Scientist: The target is AhpD, a bacterial alkyl hydroperoxide reductase, and the binder is a 66-residue minibinder.

The target sequence is: MSLDDIKARIPEELRDIRLNLSTVLTEEGAADLSLQQIYGIALASVYALKNTELTSEMLKMVAEYLQPNEIAAAKSAATIMAMNNVYYRFVHLVSDQSFAALPAKLRMNVLANPGVSKMDFELSCLAVSAINGCGMCMDAHMAELLKAGVSKLAIQSAIRIAAVMHASAVAIT

The starting binder is: SLEKIKELKEELKEAKRNLKIMIEEIKENGGDAPHLYEAYQRAQDYYAELKQKLKEEKEKEKRKQQ

Predicted complex (target, then binder):
């Protein structure tokens, strides 16, 4: 399976997205990310988008590049952020700030032990959090990445991947 | 009012207790859950806000009695 199979599903009138998809999934277009990181972030993003057809195509494409633990981590990132992005968006947006003082009582140990590079997992969690619109979560992941020395260019690349995967999911429906 | 001071004191006690529980949650999740760490920092800010509100309410009540 190739990127061309996914691109073929994007209508001609949306060729900007088709072109962006070609660019964003390359080391040249995704500054400071390795190809493994790029594909992991893209896969986590499509899991978060819950587009069955796009997810199926992405899994076929990445099968030659990602190990099983990397594929599992992409799903884990999307899954744990589906929970956290709801909860922490509530905490951030509700006007009653007393909720910020309550224990979460949610298990999220996978963030400490993701089965892949911690910072690769954090990049995927950031991308998913952007798709789901949780500002507090994005800040938390970005702070961790910056503290670990991950470049702002790598962070920007992760977000660009998330944005293009989101648009691609909309284009294919 | 004296009732508002009592309410703020109770809120402060609860907030302080919850900060201790939040530290334990961070430990239980391997110490690397950035959401829990960020939430703890926001909870500390909330606690500081309650302390300031209590200080202001006590000063306001003191002026009424003068």
């Amino acid at each position: 399976m190739s990127l061309d199979d996914i691109k073929a599903r994007i209508p001609e009138e949306l060729r900007d997205i088709r072109l962006n998809l070609s660019t964003v999934l390359t080391e040249e277009g995704a500054a400071d990310l390795s190809l493994q990181q790029i594909y992991g972030i893209a896969l986590a993003s499509v899991y978060a988008l819950k587009n069955t057809e796009l997810t199926s195509e992405m899994l076929k494409m990445v099968a030659e590049y990602l190990q099983p633990n990397e594929i599992a981590a992409a799903k884990s990132a999307a899954t744990i952020m589906a929970m956290n992005n709801v909860y922490y968006r509530f905490v951030h947006l509700v006007s009653d700030q007393s909720f910020a003082a309550l224990p979460a009582k949610l298990r999220m140990n996978v963030l400490a032990n993701p089965g892949v590079s911690k910072m690769d997992f954090e990049l995927s969690c950031l991308a998913v959090s952007a798709i789901n619109g949780c500002g507090m979560c994005m800040d938390a992941h970005m702070a961790e990445l910056l503290k670990a020395g991950v470049s702002k260019l790598a962070i920007q690349s992760a977000i660009r991947i998330a944005a293009v995967m989101h648009a691609s999911a909309v284009a294919i429906t | 009012s004296l009732e508002k001071i009592k309410e703020l004191k109770e809120e402060l006690k609860e907030a302080k207790r919850n900060l201790k529980i939040m530290i334990e949650e961070i430990k239980e999740n391997g110490g690397d859950a950035p959401h829990l760490y960020e939430a703890y920092q926001r909870a500390q800010d909330y606690y500081a806000e309650l302390k300031q509100k209590l200080k202001e309410e006590k000063e306001k009540e003191k002026r009424k009695q003068q």

Where do they meet?

Colleague: The site centres on the target's loop from L102 to M108 and the helices around it. The binder's first helix lies along that loop, while its connecting loop and second helix reach the surrounding helices. All the structures and outcomes here are computed predictions, and real binding may differ.

Scientist: Each trial changes a binder residue and is compared with the baseline, the best design so far. L36, in the second helix, rests against the target's M108. Give me a call on L36Q: keep, cut, or indifferent?

Colleague: Cut; predicted binding worsens. The variant has no reliable placement on the target, so its contacts are unknown. A polar amide probably makes a poorer partner for methionine than leucine does.

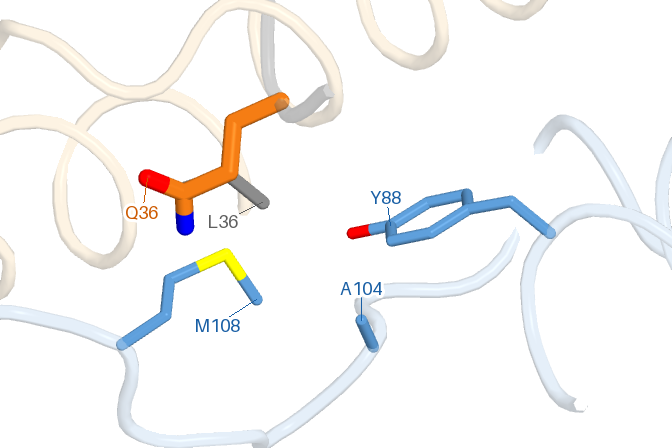
Swap L36Q with target residues Y88, A104 and M108, showing the old side chain in gray, the new in orange and the target's residues in blue. In every panel, a dashed line is a polar contact in that particular model; the description keeps to bonds found in a majority of the models.

Scientist: N29, in the first helix, touches the target's M108 and hydrogen-bonds to the backbone of M108 and N109. Is N29Q a favourable change?

Colleague: No, it is predicted to be unfavourable, and the bound arrangement becomes uncertain. Glutamine keeps the amide but adds a carbon, which may carry it past its backbone partners.

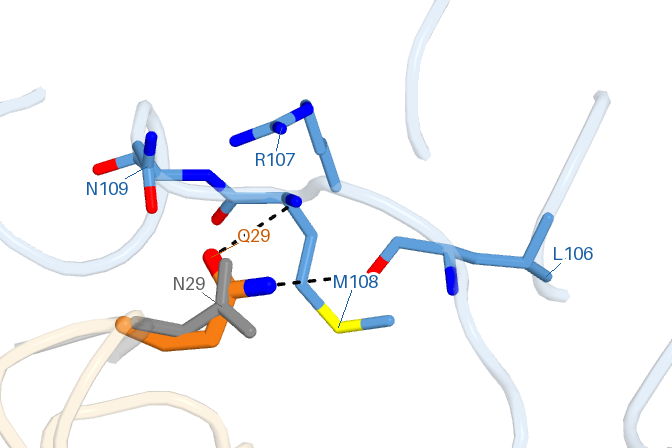
Swap N29Q with target residues L106, R107, M108 and N109.

Scientist: Does putting a ring at that same position, N29F, make binding tighter or looser than the baseline's?

Colleague: Looser, as modelled, again without a dependable placement. Phenylalanine's side chain cannot make those hydrogen bonds. Together, these swaps suggest that both asparagine's length and its polarity matter, and N29 stays.

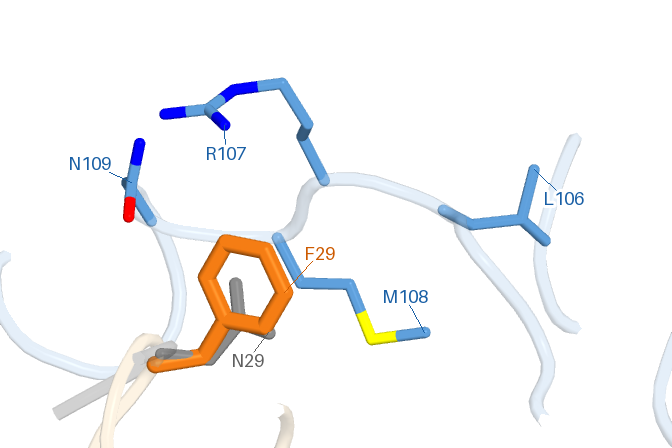
Swap N29F beside the target's L106 to N109.

Scientist: E25, also in the first helix, lies against the target's P103 and hydrogen-bonds to the backbone of A104 and K105. What is the impact of E25Q on binding strength?

Colleague: Predicted strength decreases, and no trustworthy complex emerges. The side chains are similar in size, but glutamate accepts hydrogen bonds through both charged oxygens. A neutral amide may hold that stretch of backbone less well.

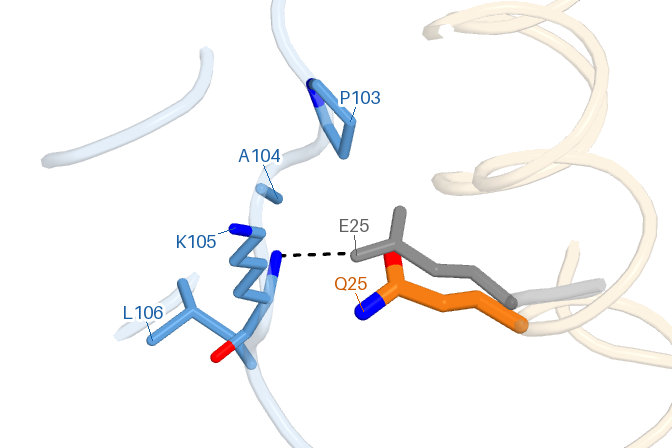
Swap E25Q with target residues P103, A104, K105 and L106.

Scientist: E49, in the second helix, only grazes the target's Q97. Say we put in E49Y. Gain, loss, or no real change?

Colleague: No real change in computed binding. The tyrosine finds no lasting partner, probably because it sits at the edge of the interface. The starting design remains the baseline.

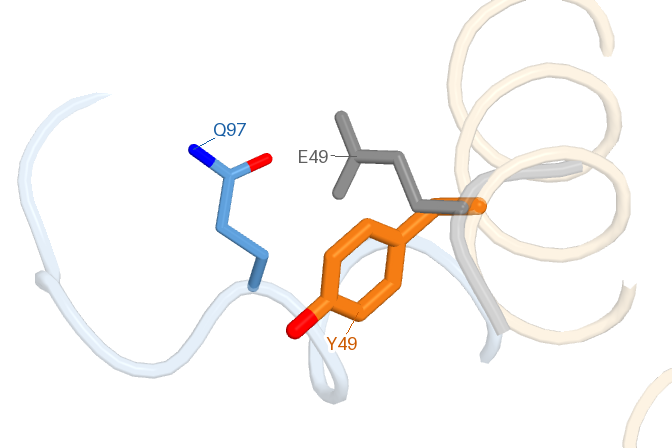
Swap E49Y with target residue Q97.

Scientist: A15, in the first helix, has no consistent contact with the target. Estimate whether A15V improves, impairs, or maintains binding.

Colleague: It is expected to improve it. Valine now meets the target's A101. Its extra methyl groups plausibly close a small gap, adding nonpolar contact with no polar group to satisfy. A15V joins the baseline.

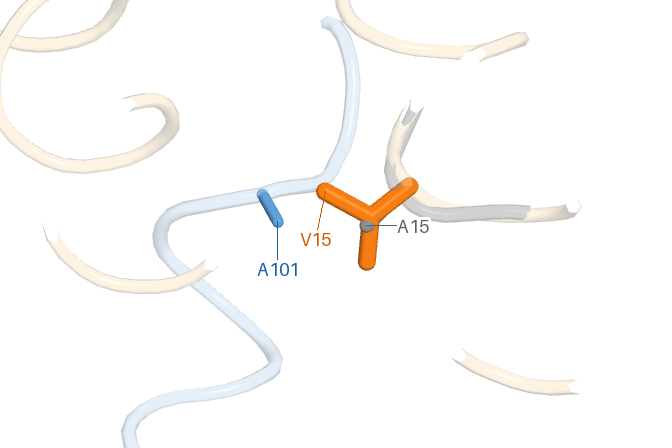
Swap A15V with target residue A101.

Scientist: G30, in the binder's loop, brushes the target's N109 and A112. Your call on G30H: keep, cut, or indifferent?

Colleague: Cut; modelled binding worsens. Histidine settles against A112, but the binder's D32 loses a salt bridge to the target's K118, along with its proximity to the like-charged E144. Replacing a flexible glycine may reshape the loop at a cost greater than the new contact repays.

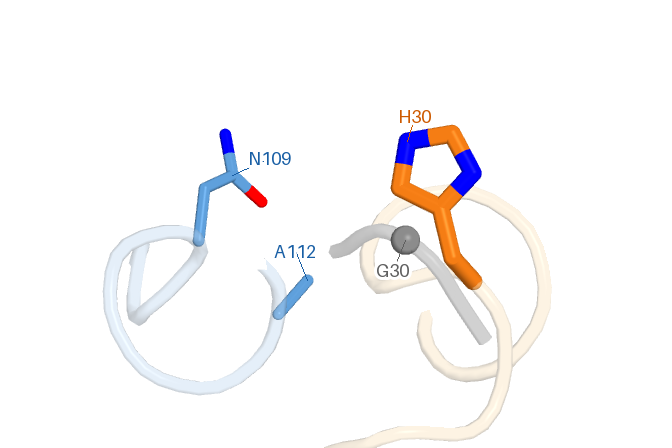
Swap G30H with target residues N109 and A112.

Scientist: A43, in the second helix, sits against the target's A101. Would A43V be favourable?

Colleague: No, it is strongly unfavourable in the prediction, and the binder has no convincing position on the target. Alanine already reaches A101, so a branched side chain probably crowds it. The same substitution helps at binder position 15, where there seems to be space to fill.

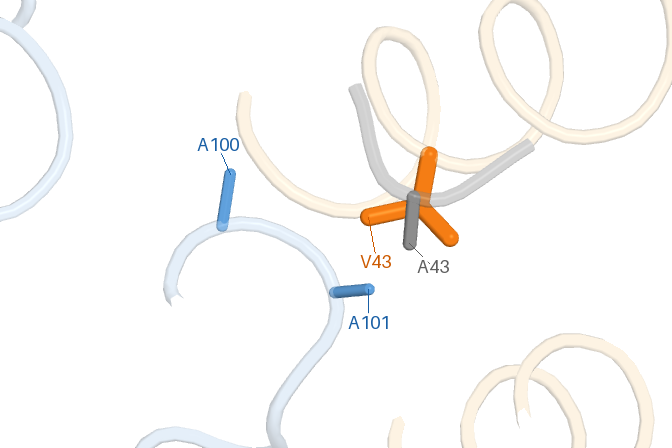
Swap A43V with target residues A100 and A101.

Scientist: A39, a turn earlier, makes only glancing contact with the target's Y88, A100 and M136. Does the A39Q variant bind more tightly or more loosely?

Colleague: More tightly than the baseline, by the prediction. Glutamine lies against Y88 and A100, and hydrogen-bonds to Y88 and the backbone of A100 and L102. The binder's M22 also gains contact with the target's L102. The amide seems to reach polar groups that alanine cannot serve. A39Q is carried forward with A15V.

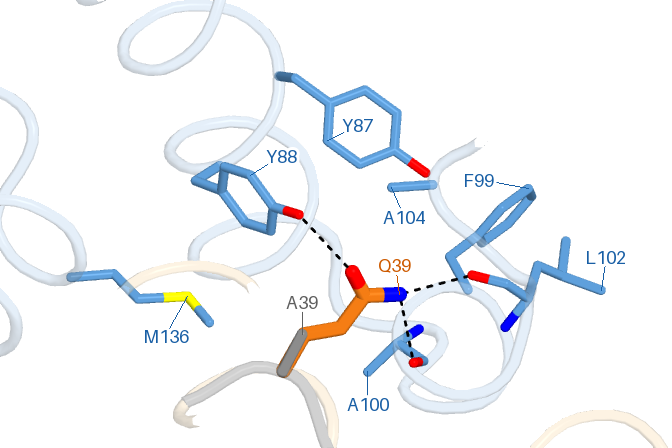
Swap A39Q among target residues including Y88, A100, L102 and M136.

Scientist: E28, in the first helix, just skims the target's N109. What does E28M do to binding strength?

Colleague: Predicted strength is essentially unaffected. Methionine makes the same marginal contact, apparently with no nonpolar surface in reach, so the swap is not kept.

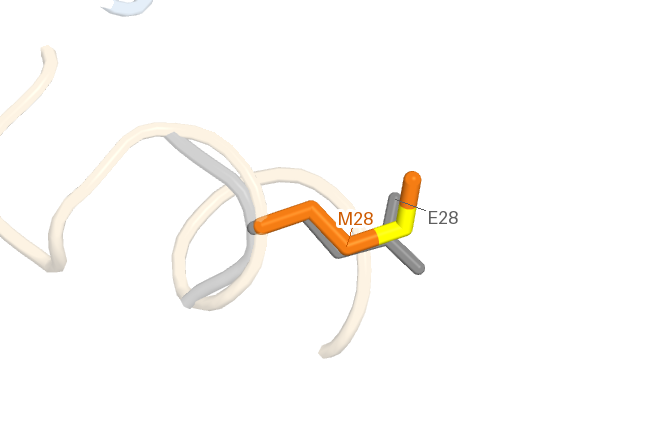
Swap E28M, with no target residue close enough to be drawn.

Scientist: Suppose that glutamate becomes an amide instead, E28Q. Gain, loss, or no real change?

Colleague: No real change is predicted. Glutamine also hardly reaches the target's N109, though the binder's D32 picks up packing against the target's K118. Both swaps remove the charge with little effect, suggesting that position 28 contributes little. The baseline keeps E28.

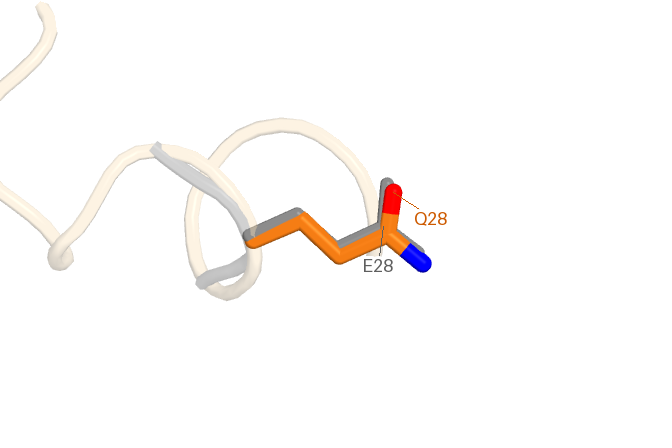
Swap E28Q, with no target residue near enough to appear.

Scientist: N18, in the first helix, touches the target's P103 and, in this baseline, hydrogen-bonds to the backbone of A101. Do you expect N18Y to improve, impair, or maintain binding?

Colleague: The prediction is that it impairs it greatly, leaving the binder's placement unresolved. Tyrosine removes the amide that makes the backbone bond, and its ring may be too large to fit beside the target's loop. Either could contribute.

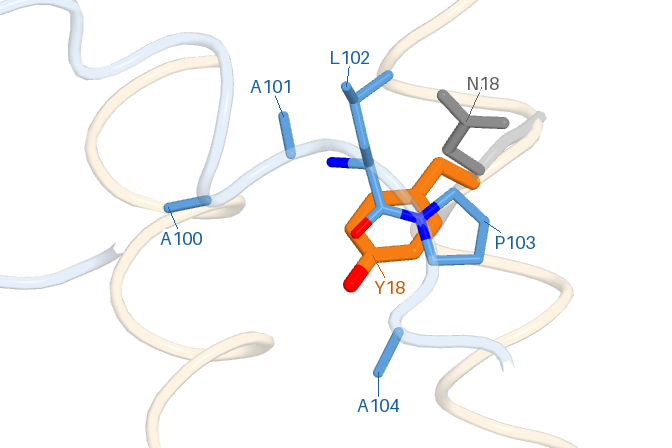
Swap N18Y, laid onto the earlier design's pose, with target residues A100 to A104.

Scientist: D32, in the binder's loop, touches the target's A112 and forms a salt bridge with K118, but also lies near the negative E122 and E144. Keep, cut, or indifferent on D32P?

Colleague: Indifferent; computed binding is about flat. Proline has no persistent target contact, while the binder's A33 gains one with the target's L111. Losing attraction and repulsion together may roughly cancel out. D32 stays.

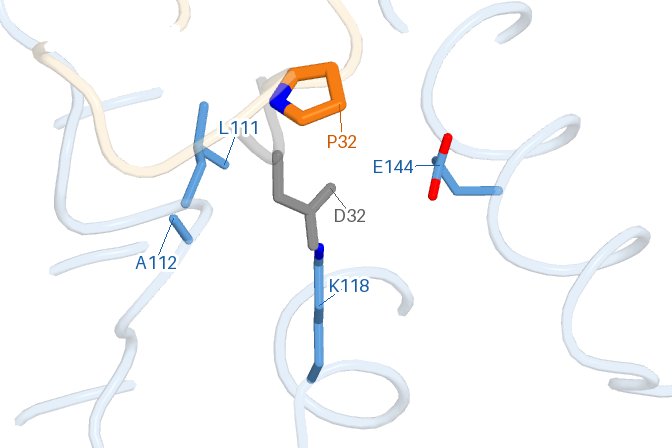
Swap D32P with target residues L111, A112, K118 and E144.

Scientist: H35, early in the second helix, contacts the target's M81, N84, Y88, C137 and H141, with hydrogen bonds to N84 and H141. Is H35D favourable for binding?

Colleague: Yes, it is modelled as favourable. Aspartate gives up M81 and C137 but still touches Y88 and hydrogen-bonds to N84 and H141. The binder's P34 now meets the target's H141, and the binder's E38 meets A140, though it also nears the like-charged D139. A compact, charged acceptor may make better hydrogen bonds and let the helix settle closer. H35D enters the baseline.

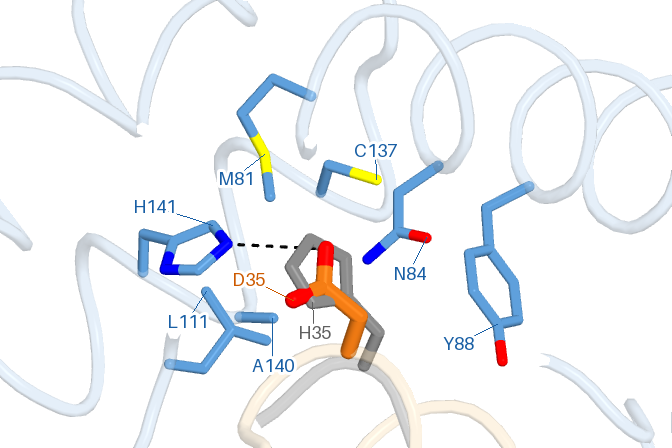
Swap H35D among target residues including M81, N84, Y88, C137 and H141.

Scientist: A33, in the binder's loop, rests on the target's M108. Is binding tighter or looser with A33F?

Colleague: Much looser, as predicted. The ring contacts the target's I80, M81, M108 and H141, and the binder's P34 gains the target's E122. But P34 leaves L111, the binder's D32 stops packing against A112, and its E38 moves away from D139. The ring may displace the loop to make room, so a side chain can touch more while the whole design fits worse.

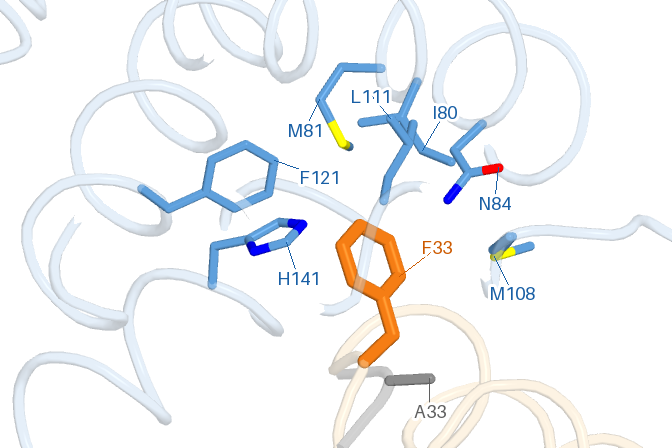
Swap A33F among target residues including I80, M81, M108, L111 and H141.

Scientist: What is the impact on binding strength of replacing that alanine with leucine, A33L?

Colleague: Computed strength decreases sharply. Leucine still contacts only M108, and the binder's D32 gains packing against the target's K118. In the first helix, however, M22 loses the target's L102 and P103, and E25 loses P103. Both larger residues at position 33 seem to push other parts of the binder out of place.

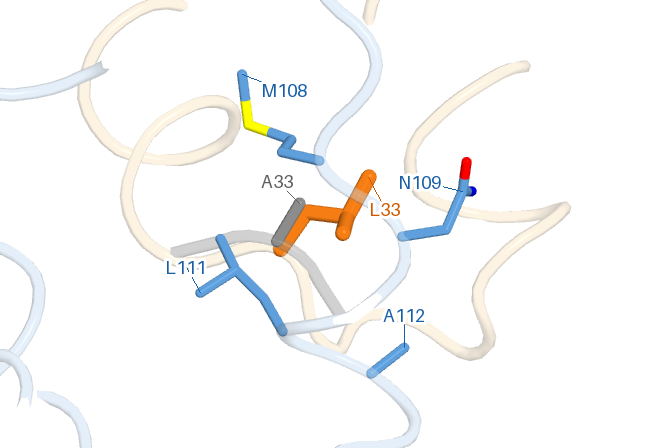
Swap A33L with target residues M108, N109, L111 and A112.

Scientist: Which design ranks highest overall?

Colleague: The one carrying A15V/H35D/A39Q. It is predicted to bind far better than the start, and its interface is modelled with confidence.

Its sequence is: SLEKIKELKEELKEVKRNLKIMIEEIKENGGDAPDLYEQYQRAQDYYAELKQKLKEEKEKEKRKQQ

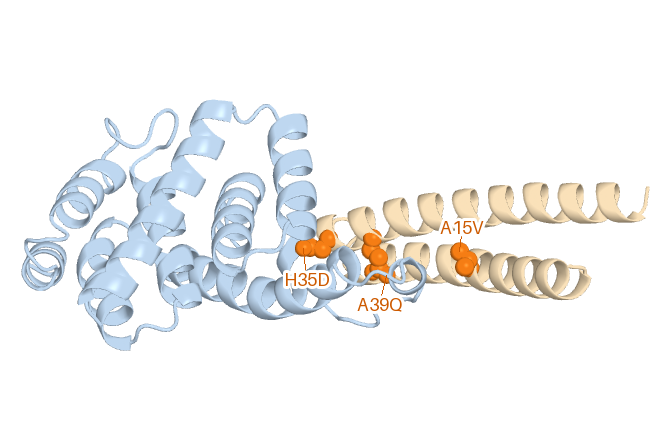
The whole final complex, with the target pale blue, the binder pale orange and the side chains of A15V/H35D/A39Q as orange spheres.

Scientist: So what does this target want from a binder?

Colleague: The predictions favour polar side chains of just the length to reach the backbone in and around the target's loop: asparagine at binder positions 18 and 29, glutamate at 25 and glutamine at 39, which also bonds to the target's Y88. At 35 they prefer aspartate to histidine for pairing with the target's N84 and H141.

Around those bonds, they favour nonpolar residues sized to the available space. The binder's V15 and A43 meet the target's A101, its I21 and M22 cover P103, and its A33 and L36 lie against M108, although I21 and M22 are untested here.

Avoid added bulk at binder positions 18, 33 and 43 above all. Keep glycine rather than histidine at 30, keep glutamine out of 25, 29 and 36, and avoid a ring at 29. The swaps tried at 28, 32 and 49 make little predicted difference.